# Reviewing a nanobody against an FCP1 homology domain

An isoleucine on a target helix stood out at this site, with four side chains of the starting nanobody gathered around it. The target was an FCP1 homology domain-containing protein from a Bacillota bacterium, possibly a single domain of it. All structures and outcomes here were predicted by computation, and none was measured in an experiment.

Target sequence: MPDKEKVLFIDIDGVLFGEYDGYYQLRPGVSSFFKWASRHFRTEFLTCWSWPRVQIFLESLYIDRRSLRLGYREWRNLKTDGINPESDDFYIVDDNLLVEEINQLKAWGMENRYLKVDKEGRDQLEHVKERIIRMEGIC

Starting nanobody: QVQLQESGGGLVQPGGSLRLSCAASGSVDGIPWEGWYRQPPGKQREWVATISKKGNTDYADSVKGRFAISRDNAKNTVYLQMNDLKPEDTAVYYCNAFKGRRLSWGQGTQVTVSS

Numbering runs sequentially along each chain, without an antibody scheme. That isoleucine, target I56, met binder W33, T50, S52 and N56, while the binder's CDR3 lay along the target strand from Y23 to L26. The starting design served as the current lead until a variant scored above it.

## 1. L103M

L103M, in CDR3, scored far above the starting design and became the current lead. Like leucine, methionine packed against target F17 and Y24 and shared a backbone hydrogen bond with Y24. Nearby, binder F98 gained contact with target L26. The unbranched, flexible methionine may have fitted the aromatic rings better and let the loop settle.

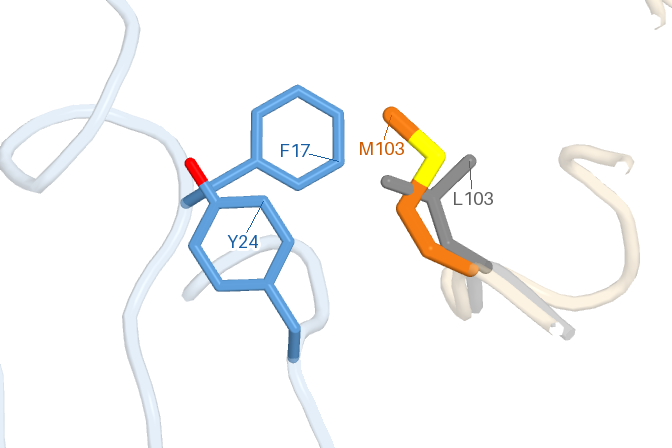
L103M beside target F17 and Y24, with the old side chain gray, the new one orange and target residues blue. Each close-up shows one of several predicted models, with close polar atoms joined by dashes; the text counts only contacts that most of the models share.

## 2. D58E

Lengthening a CDR2 acid with D58E scored far below the current lead. Aspartate had hydrogen-bonded to target S50 and rested against target P52, whereas glutamate kept only the P52 contact. The extra methylene probably carried the charge past its partner, leaving a larger polar group poorly accommodated.

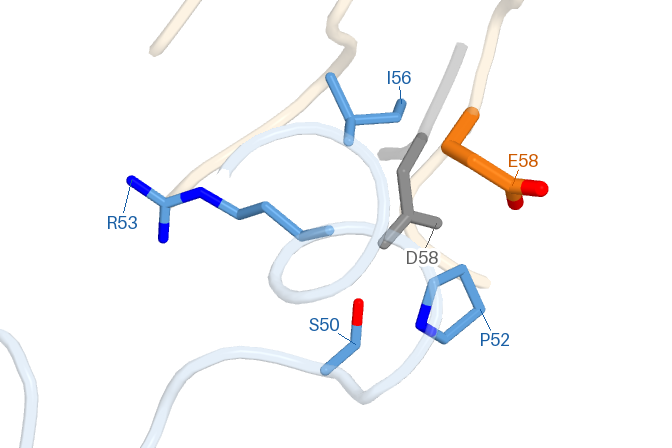
D58E with target S50, P52, R53 and I56.

## 3. F98Y

With F98Y in CDR3, the design scored far below the current lead. Phenylalanine had touched target F17, L26 and L61; tyrosine kept F17 but traded both leucines for target S60. A hydroxyl is costly to bury without a partner, and it may have pushed the ring away from this hydrophobic patch.

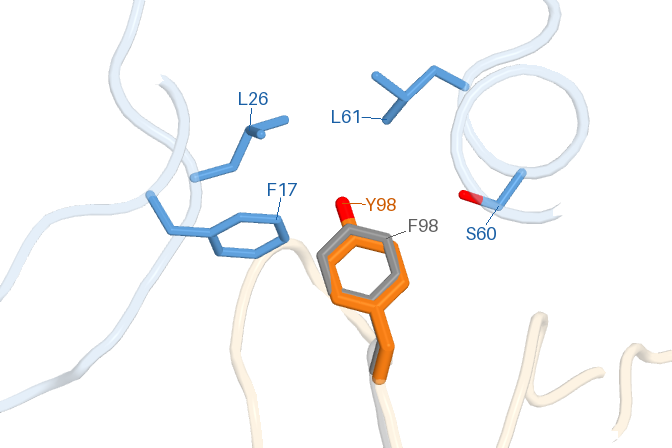
F98Y among target F17, L26, S60 and L61.

## 4. P32V + N56I

The pair P32V + N56I scored far below the current lead. In CDR1, valine touched target S60 as proline had, but the new CDR2 isoleucine only grazed target I56, against which asparagine had packed. Binder T50 exchanged its contact with target I56 for a hydrogen bond to target R53, and binder M103 reached target W49. Binder D58 and F98 lost target P52 and L26, respectively. Packing seemed disturbed across the site, though neither change could be blamed alone.

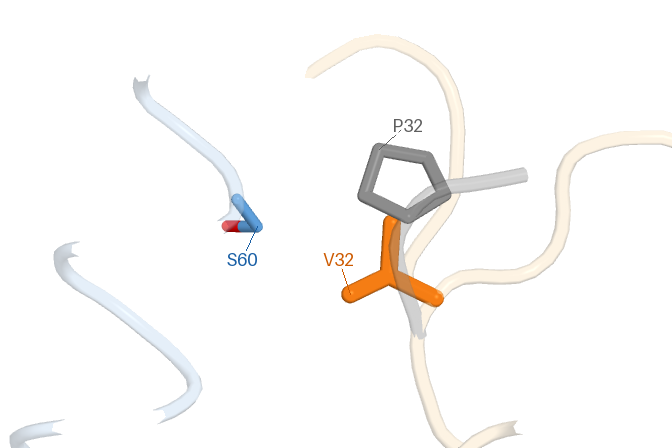
P32V next to target S60.

## 5. T50V + S52K

T50V + S52K, both in CDR2, scored far below the current lead. Threonine and serine had lain against target I56, and the variant could not be placed reliably on the target. A long lysine may have crowded the helix, or the lost hydroxyls may have mattered, but there were no dependable new contacts to judge from.

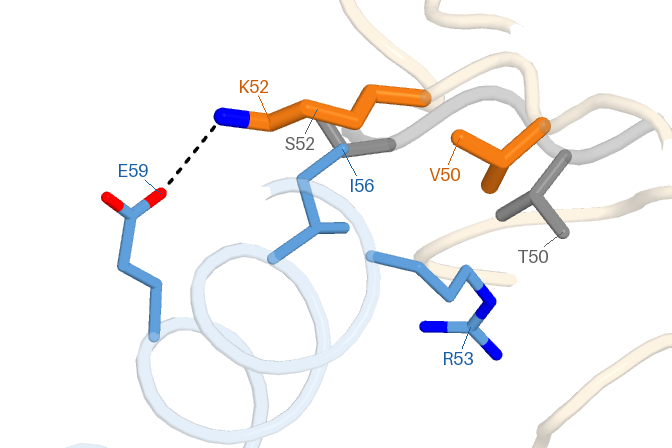
T50V + S52K with target R53, I56 and E59.

## 6. R101P

The CDR3 change R101P scored below the current lead. Proline retained the backbone-to-backbone hydrogen bond with target L26, but lost arginine's packing on that residue and its further hydrogen bonds to the backbone of target L26 and R27. Binder R102 also lost its hydrogen bond to target Q25, which suggested that the rigid proline had disturbed its neighbor.

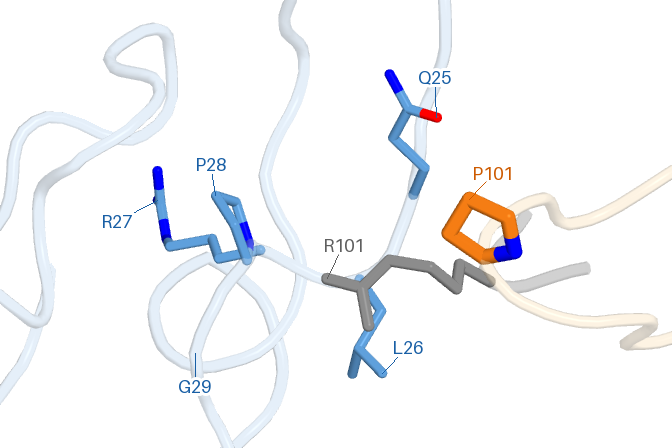
R101P alongside target Q25, L26, R27, P28 and G29.

## 7. P32E + T57I

Together, P32E + T57I scored above the current lead, and both were carried forward. Glutamate preserved proline's contact with target S60 and added a hydrogen bond to target Y62. Isoleucine brushed target I56, whereas threonine had made no consistent contact, and binder N56 gained a hydrogen bond to target E59. A carboxylate suits a tyrosine hydroxyl, so the Y62 bond was a plausible contributor, although neither change was tested alone.

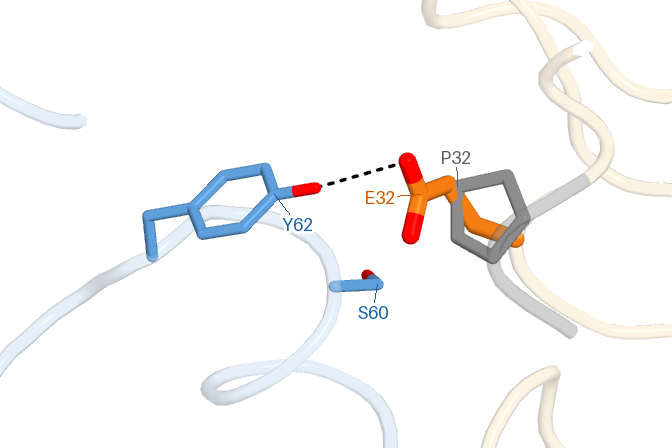
P32E with target S60 and Y62.

## 8. S52G

S52G scored about level with the current lead and was not adopted. Serine had packed against target I56, which glycine hardly reached. The small CDR2 side chain therefore appeared to contribute little through that contact.

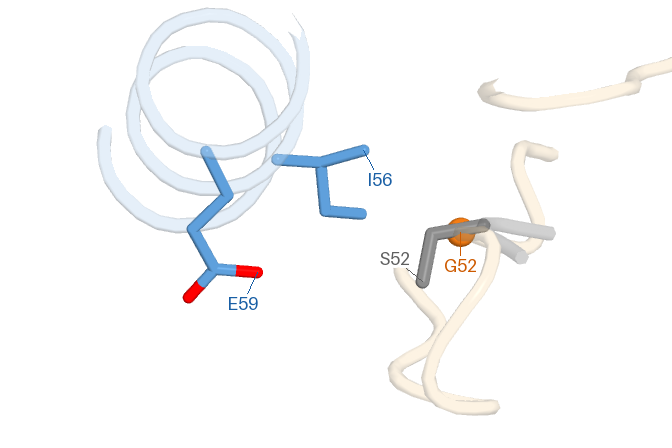
S52G near target I56 and E59.

## 9. F98N

The F98N variant scored far below the current lead. The phenyl ring had contacted target F17, L26 and S60, and without it no trustworthy arrangement of the complex emerged. A short, polar amide presumably could not cover this largely nonpolar surface. As with tyrosine, added polarity seemed unwelcome here.

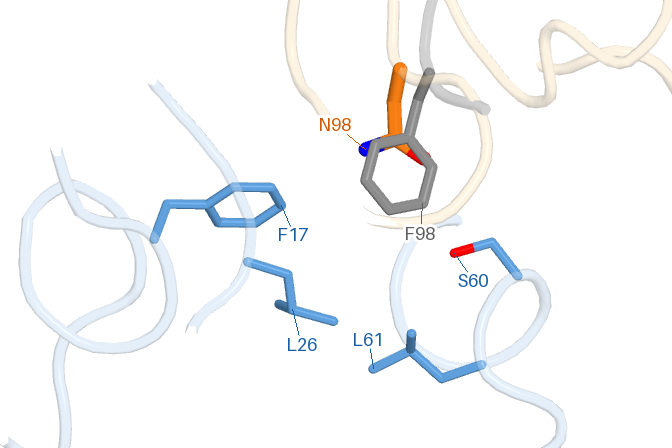
F98N with target F17, L26, S60 and L61.

## 10. W33F + D58A

Combining W33F + D58A gave a design that scored above the current lead and replaced it. In CDR1, phenylalanine kept tryptophan's contact with target I56 and also packed against target S60. Alanine gave up the hydrogen bond to target S50 but touched target R53 as well as P52, and binder E32 gained packing against target Y62.

The S50 bond was thus dispensable in this combination. Smaller side chains may have let the nanobody sit more snugly on the helix, though the credit could not be divided between them.

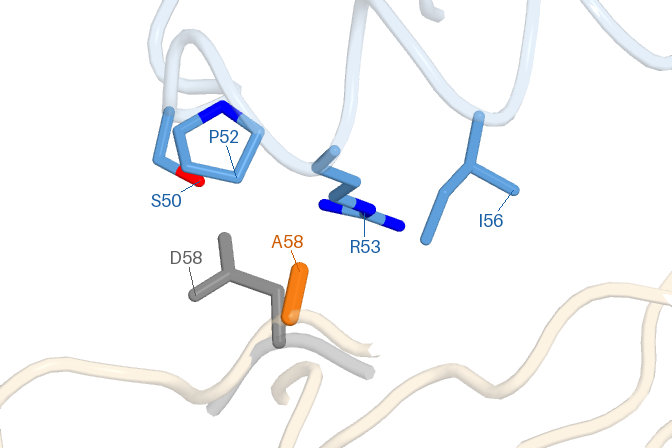
D58A beside target S50, P52, R53 and I56.

## 11. E32S + A58D

E32S + A58D scored below the current lead. Serine still touched target S60 but lost both the packing and the hydrogen bond with target Y62. Aspartate recovered its bond to target S50 and kept P52 while losing R53, and binder F33 picked up target F57. Those gains apparently did not offset the losses, but the cost could have come from either position.

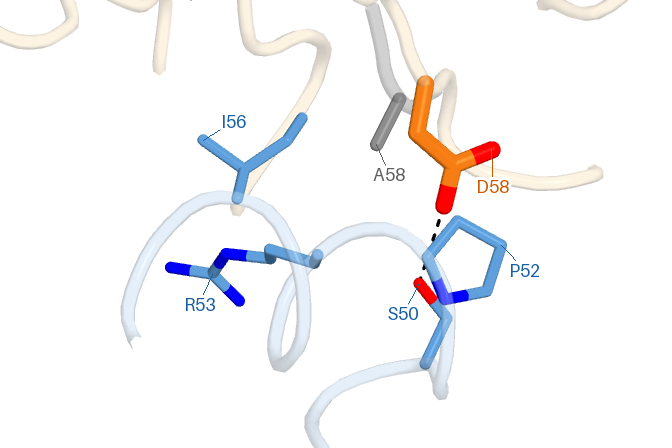
A58D with target S50, P52, R53 and I56.

## 12. A58R

On its own, A58R scored far below the current lead. Where alanine had touched target P52 and R53, arginine stretched across target P52, Q55 and I56 to form a salt bridge with E59. Binder F33 and Y37 gained packing on target F57 and R53, respectively, but binder E32 lost all contact with target S60 and Y62. The long side chain may have tilted CDR1 away. Like the glutamate result, this suggested limited room at binder position 58.

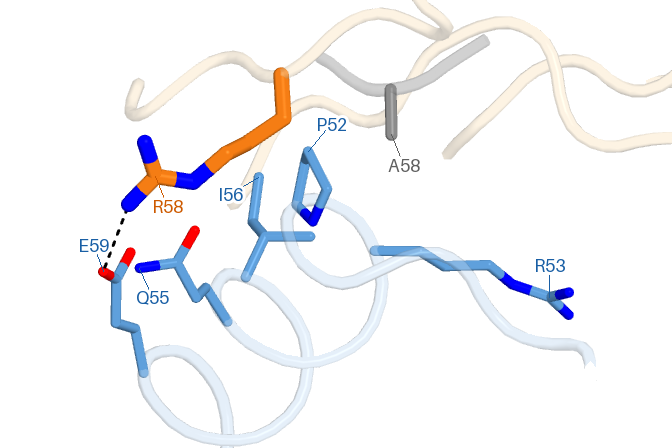
A58R among target P52, R53, Q55, I56 and E59.

## 13. R102S

Shortening a CDR3 side chain with R102S scored far below the current lead. Arginine had lain against target Y23 and Q25 and hydrogen-bonded to Q25, while serine made only glancing contact with Q25. The nanobody shifted: its R101 lost the bond to the target R27 backbone, and its M103 lost both packing and backbone pairing with target Y24. Arginine's long stem and polar tip probably helped hold the whole loop along the strand.

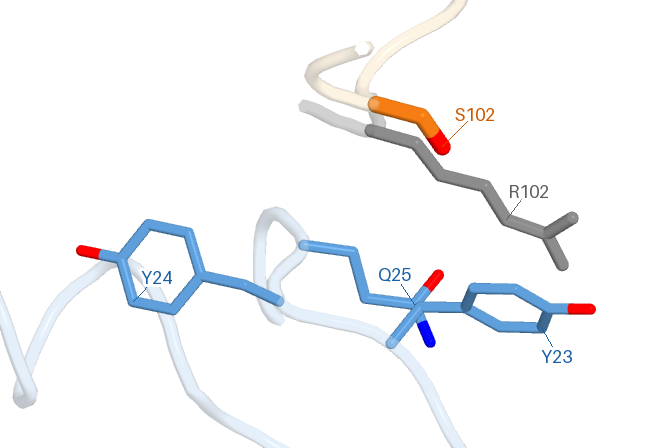
R102S beside target Y23, Y24 and Q25.

## 14. K99V + R101G

K99V + R101G scored roughly even with the current lead, which stayed in place. Neither lysine nor valine at binder position 99 made a lasting target contact. Glycine kept the backbone pairing with target L26 but lost arginine's packing there and its bond to target R27. Unless valine compensated, the R101 side chain mattered little, and the earlier proline penalty more likely arose from backbone restriction.

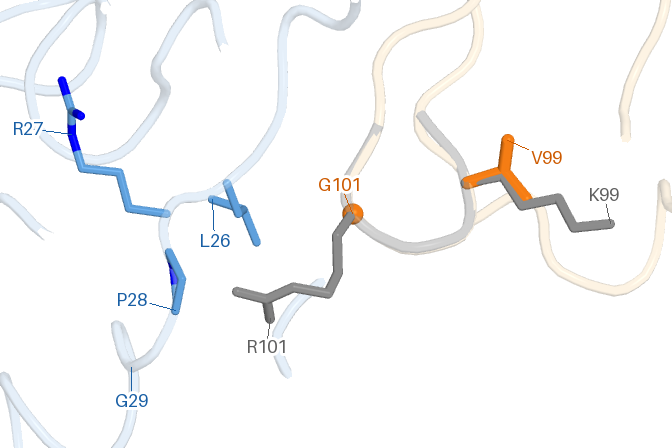
K99V + R101G with target L26, R27, P28 and G29.

## 15. S52Q + N56S

The CDR2 pair S52Q + N56S scored far below the current lead. Both positions still touched target I56, and the new serine retained asparagine's hydrogen bond to target E59, but glutamine lacked the one binder S52 had made. Further away, binder E32 lost target Y62 and binder A58 lost target R53, against which binder Y37 now packed. A bulkier residue at position 52 may have displaced the surrounding loops, although the two effects were not separated.

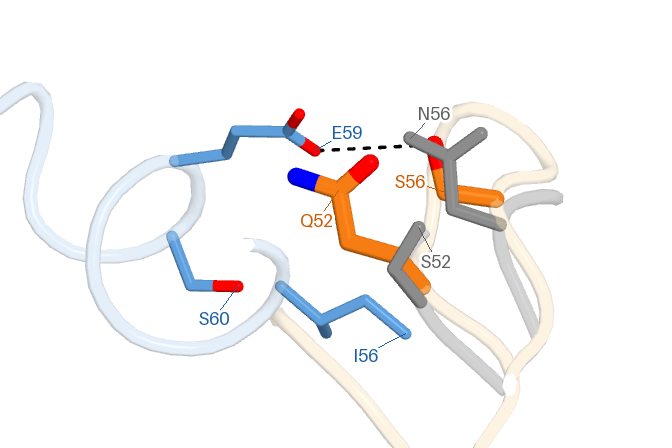
S52Q + N56S near target I56, E59 and S60.

## 16. S52R + F98L

With S52R + F98L, the design scored far below the current lead. Serine had contacted target I56 and E59, and phenylalanine had covered target F17, L26, S60 and L61. The variant's position was too uncertain for new contacts to be assigned. Crowding by arginine and loss of the aromatic ring were both plausible causes.

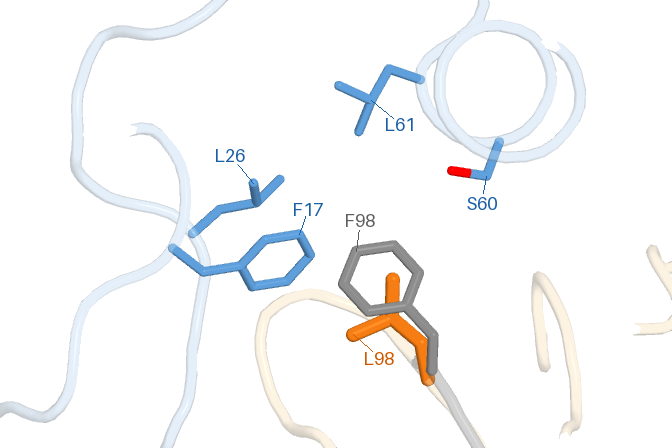
F98L with target F17, L26, S60 and L61, the variant superimposed on the earlier design's pose.

## 17. F98I + R102Y

F98I + R102Y scored far below the current lead, and no reliable model of the complex resulted. Branched isoleucine may have fitted poorly where the flat ring had met target F17, L26, S60 and L61. Tyrosine may likewise have failed to reproduce arginine's contacts with target Y23 and Q25. Both positions had been sensitive to single changes, so either could have been responsible.

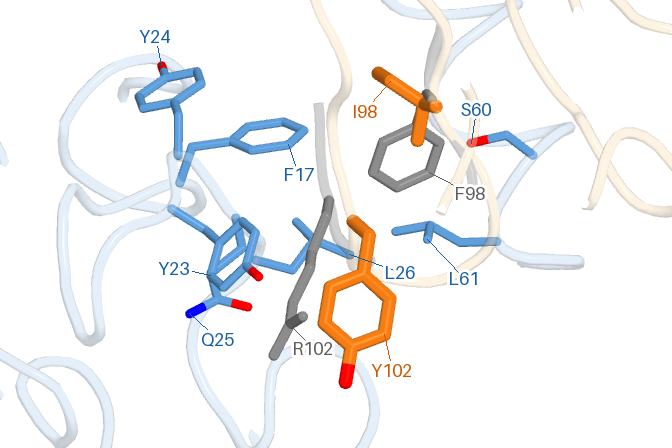
F98I + R102Y overlaid on the earlier design's pose, with target F17, Y23, Y24, Q25, L26, S60 and L61.

## The final design and the target's preferences

The best design came from trial 10 and carried P32E + W33F + T57I + D58A + L103M. It scored far above the start, and its interface was predicted with confidence.

Final sequence: QVQLQESGGGLVQPGGSLRLSCAASGSVDGIEFEGWYRQPPGKQREWVATISKKGNIAYADSVKGRFAISRDNAKNTVYLQMNDLKPEDTAVYYCNAFKGRRMSWGQGTQVTVSS

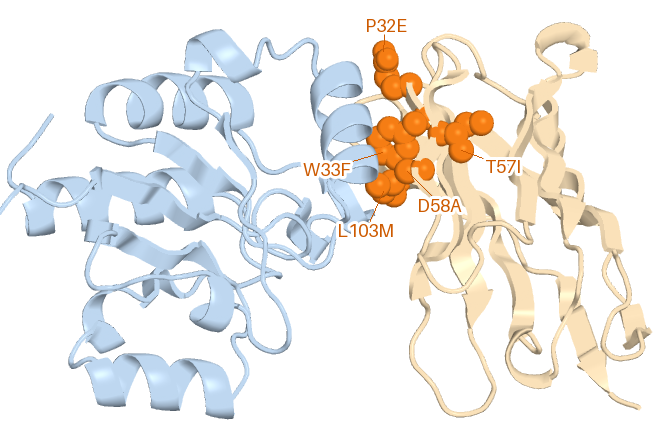
The whole final complex, with the target pale blue, the binder pale orange and side chains that differ from the start as orange spheres.

In CDR3, the predictions favored phenylalanine at binder position 98 over target F17, L26 and L61, arginine at 102 along target Y23 and Q25, and methionine at 103 against target F17 and Y24. Methionine was the only gain traced to a single change. Binder position 101 seemed to need its backbone pairing with target L26 more than its side chain.

Along the helix, the predictions favored compact residues: serine or glycine at binder position 52 and alanine at 58, the latter accompanied by phenylalanine at 33. Glutamate at 32, introduced with isoleucine at 57, supplied the reach to hydrogen-bond with target Y62. Binder T50 and N56 flanked target I56, while framework Y37 and W47 contacted target R53 and were never varied.

The predictions argued against polar replacements at binder position 98, proline at 101, serine at 102 and long side chains at 58. Bulky residues at 52 and aliphatic ones at 98 also fared badly, though only paired changes tested them. Overall, predicted binding favored a close fit across both strand and helix over a new contact made at the expense of existing ones.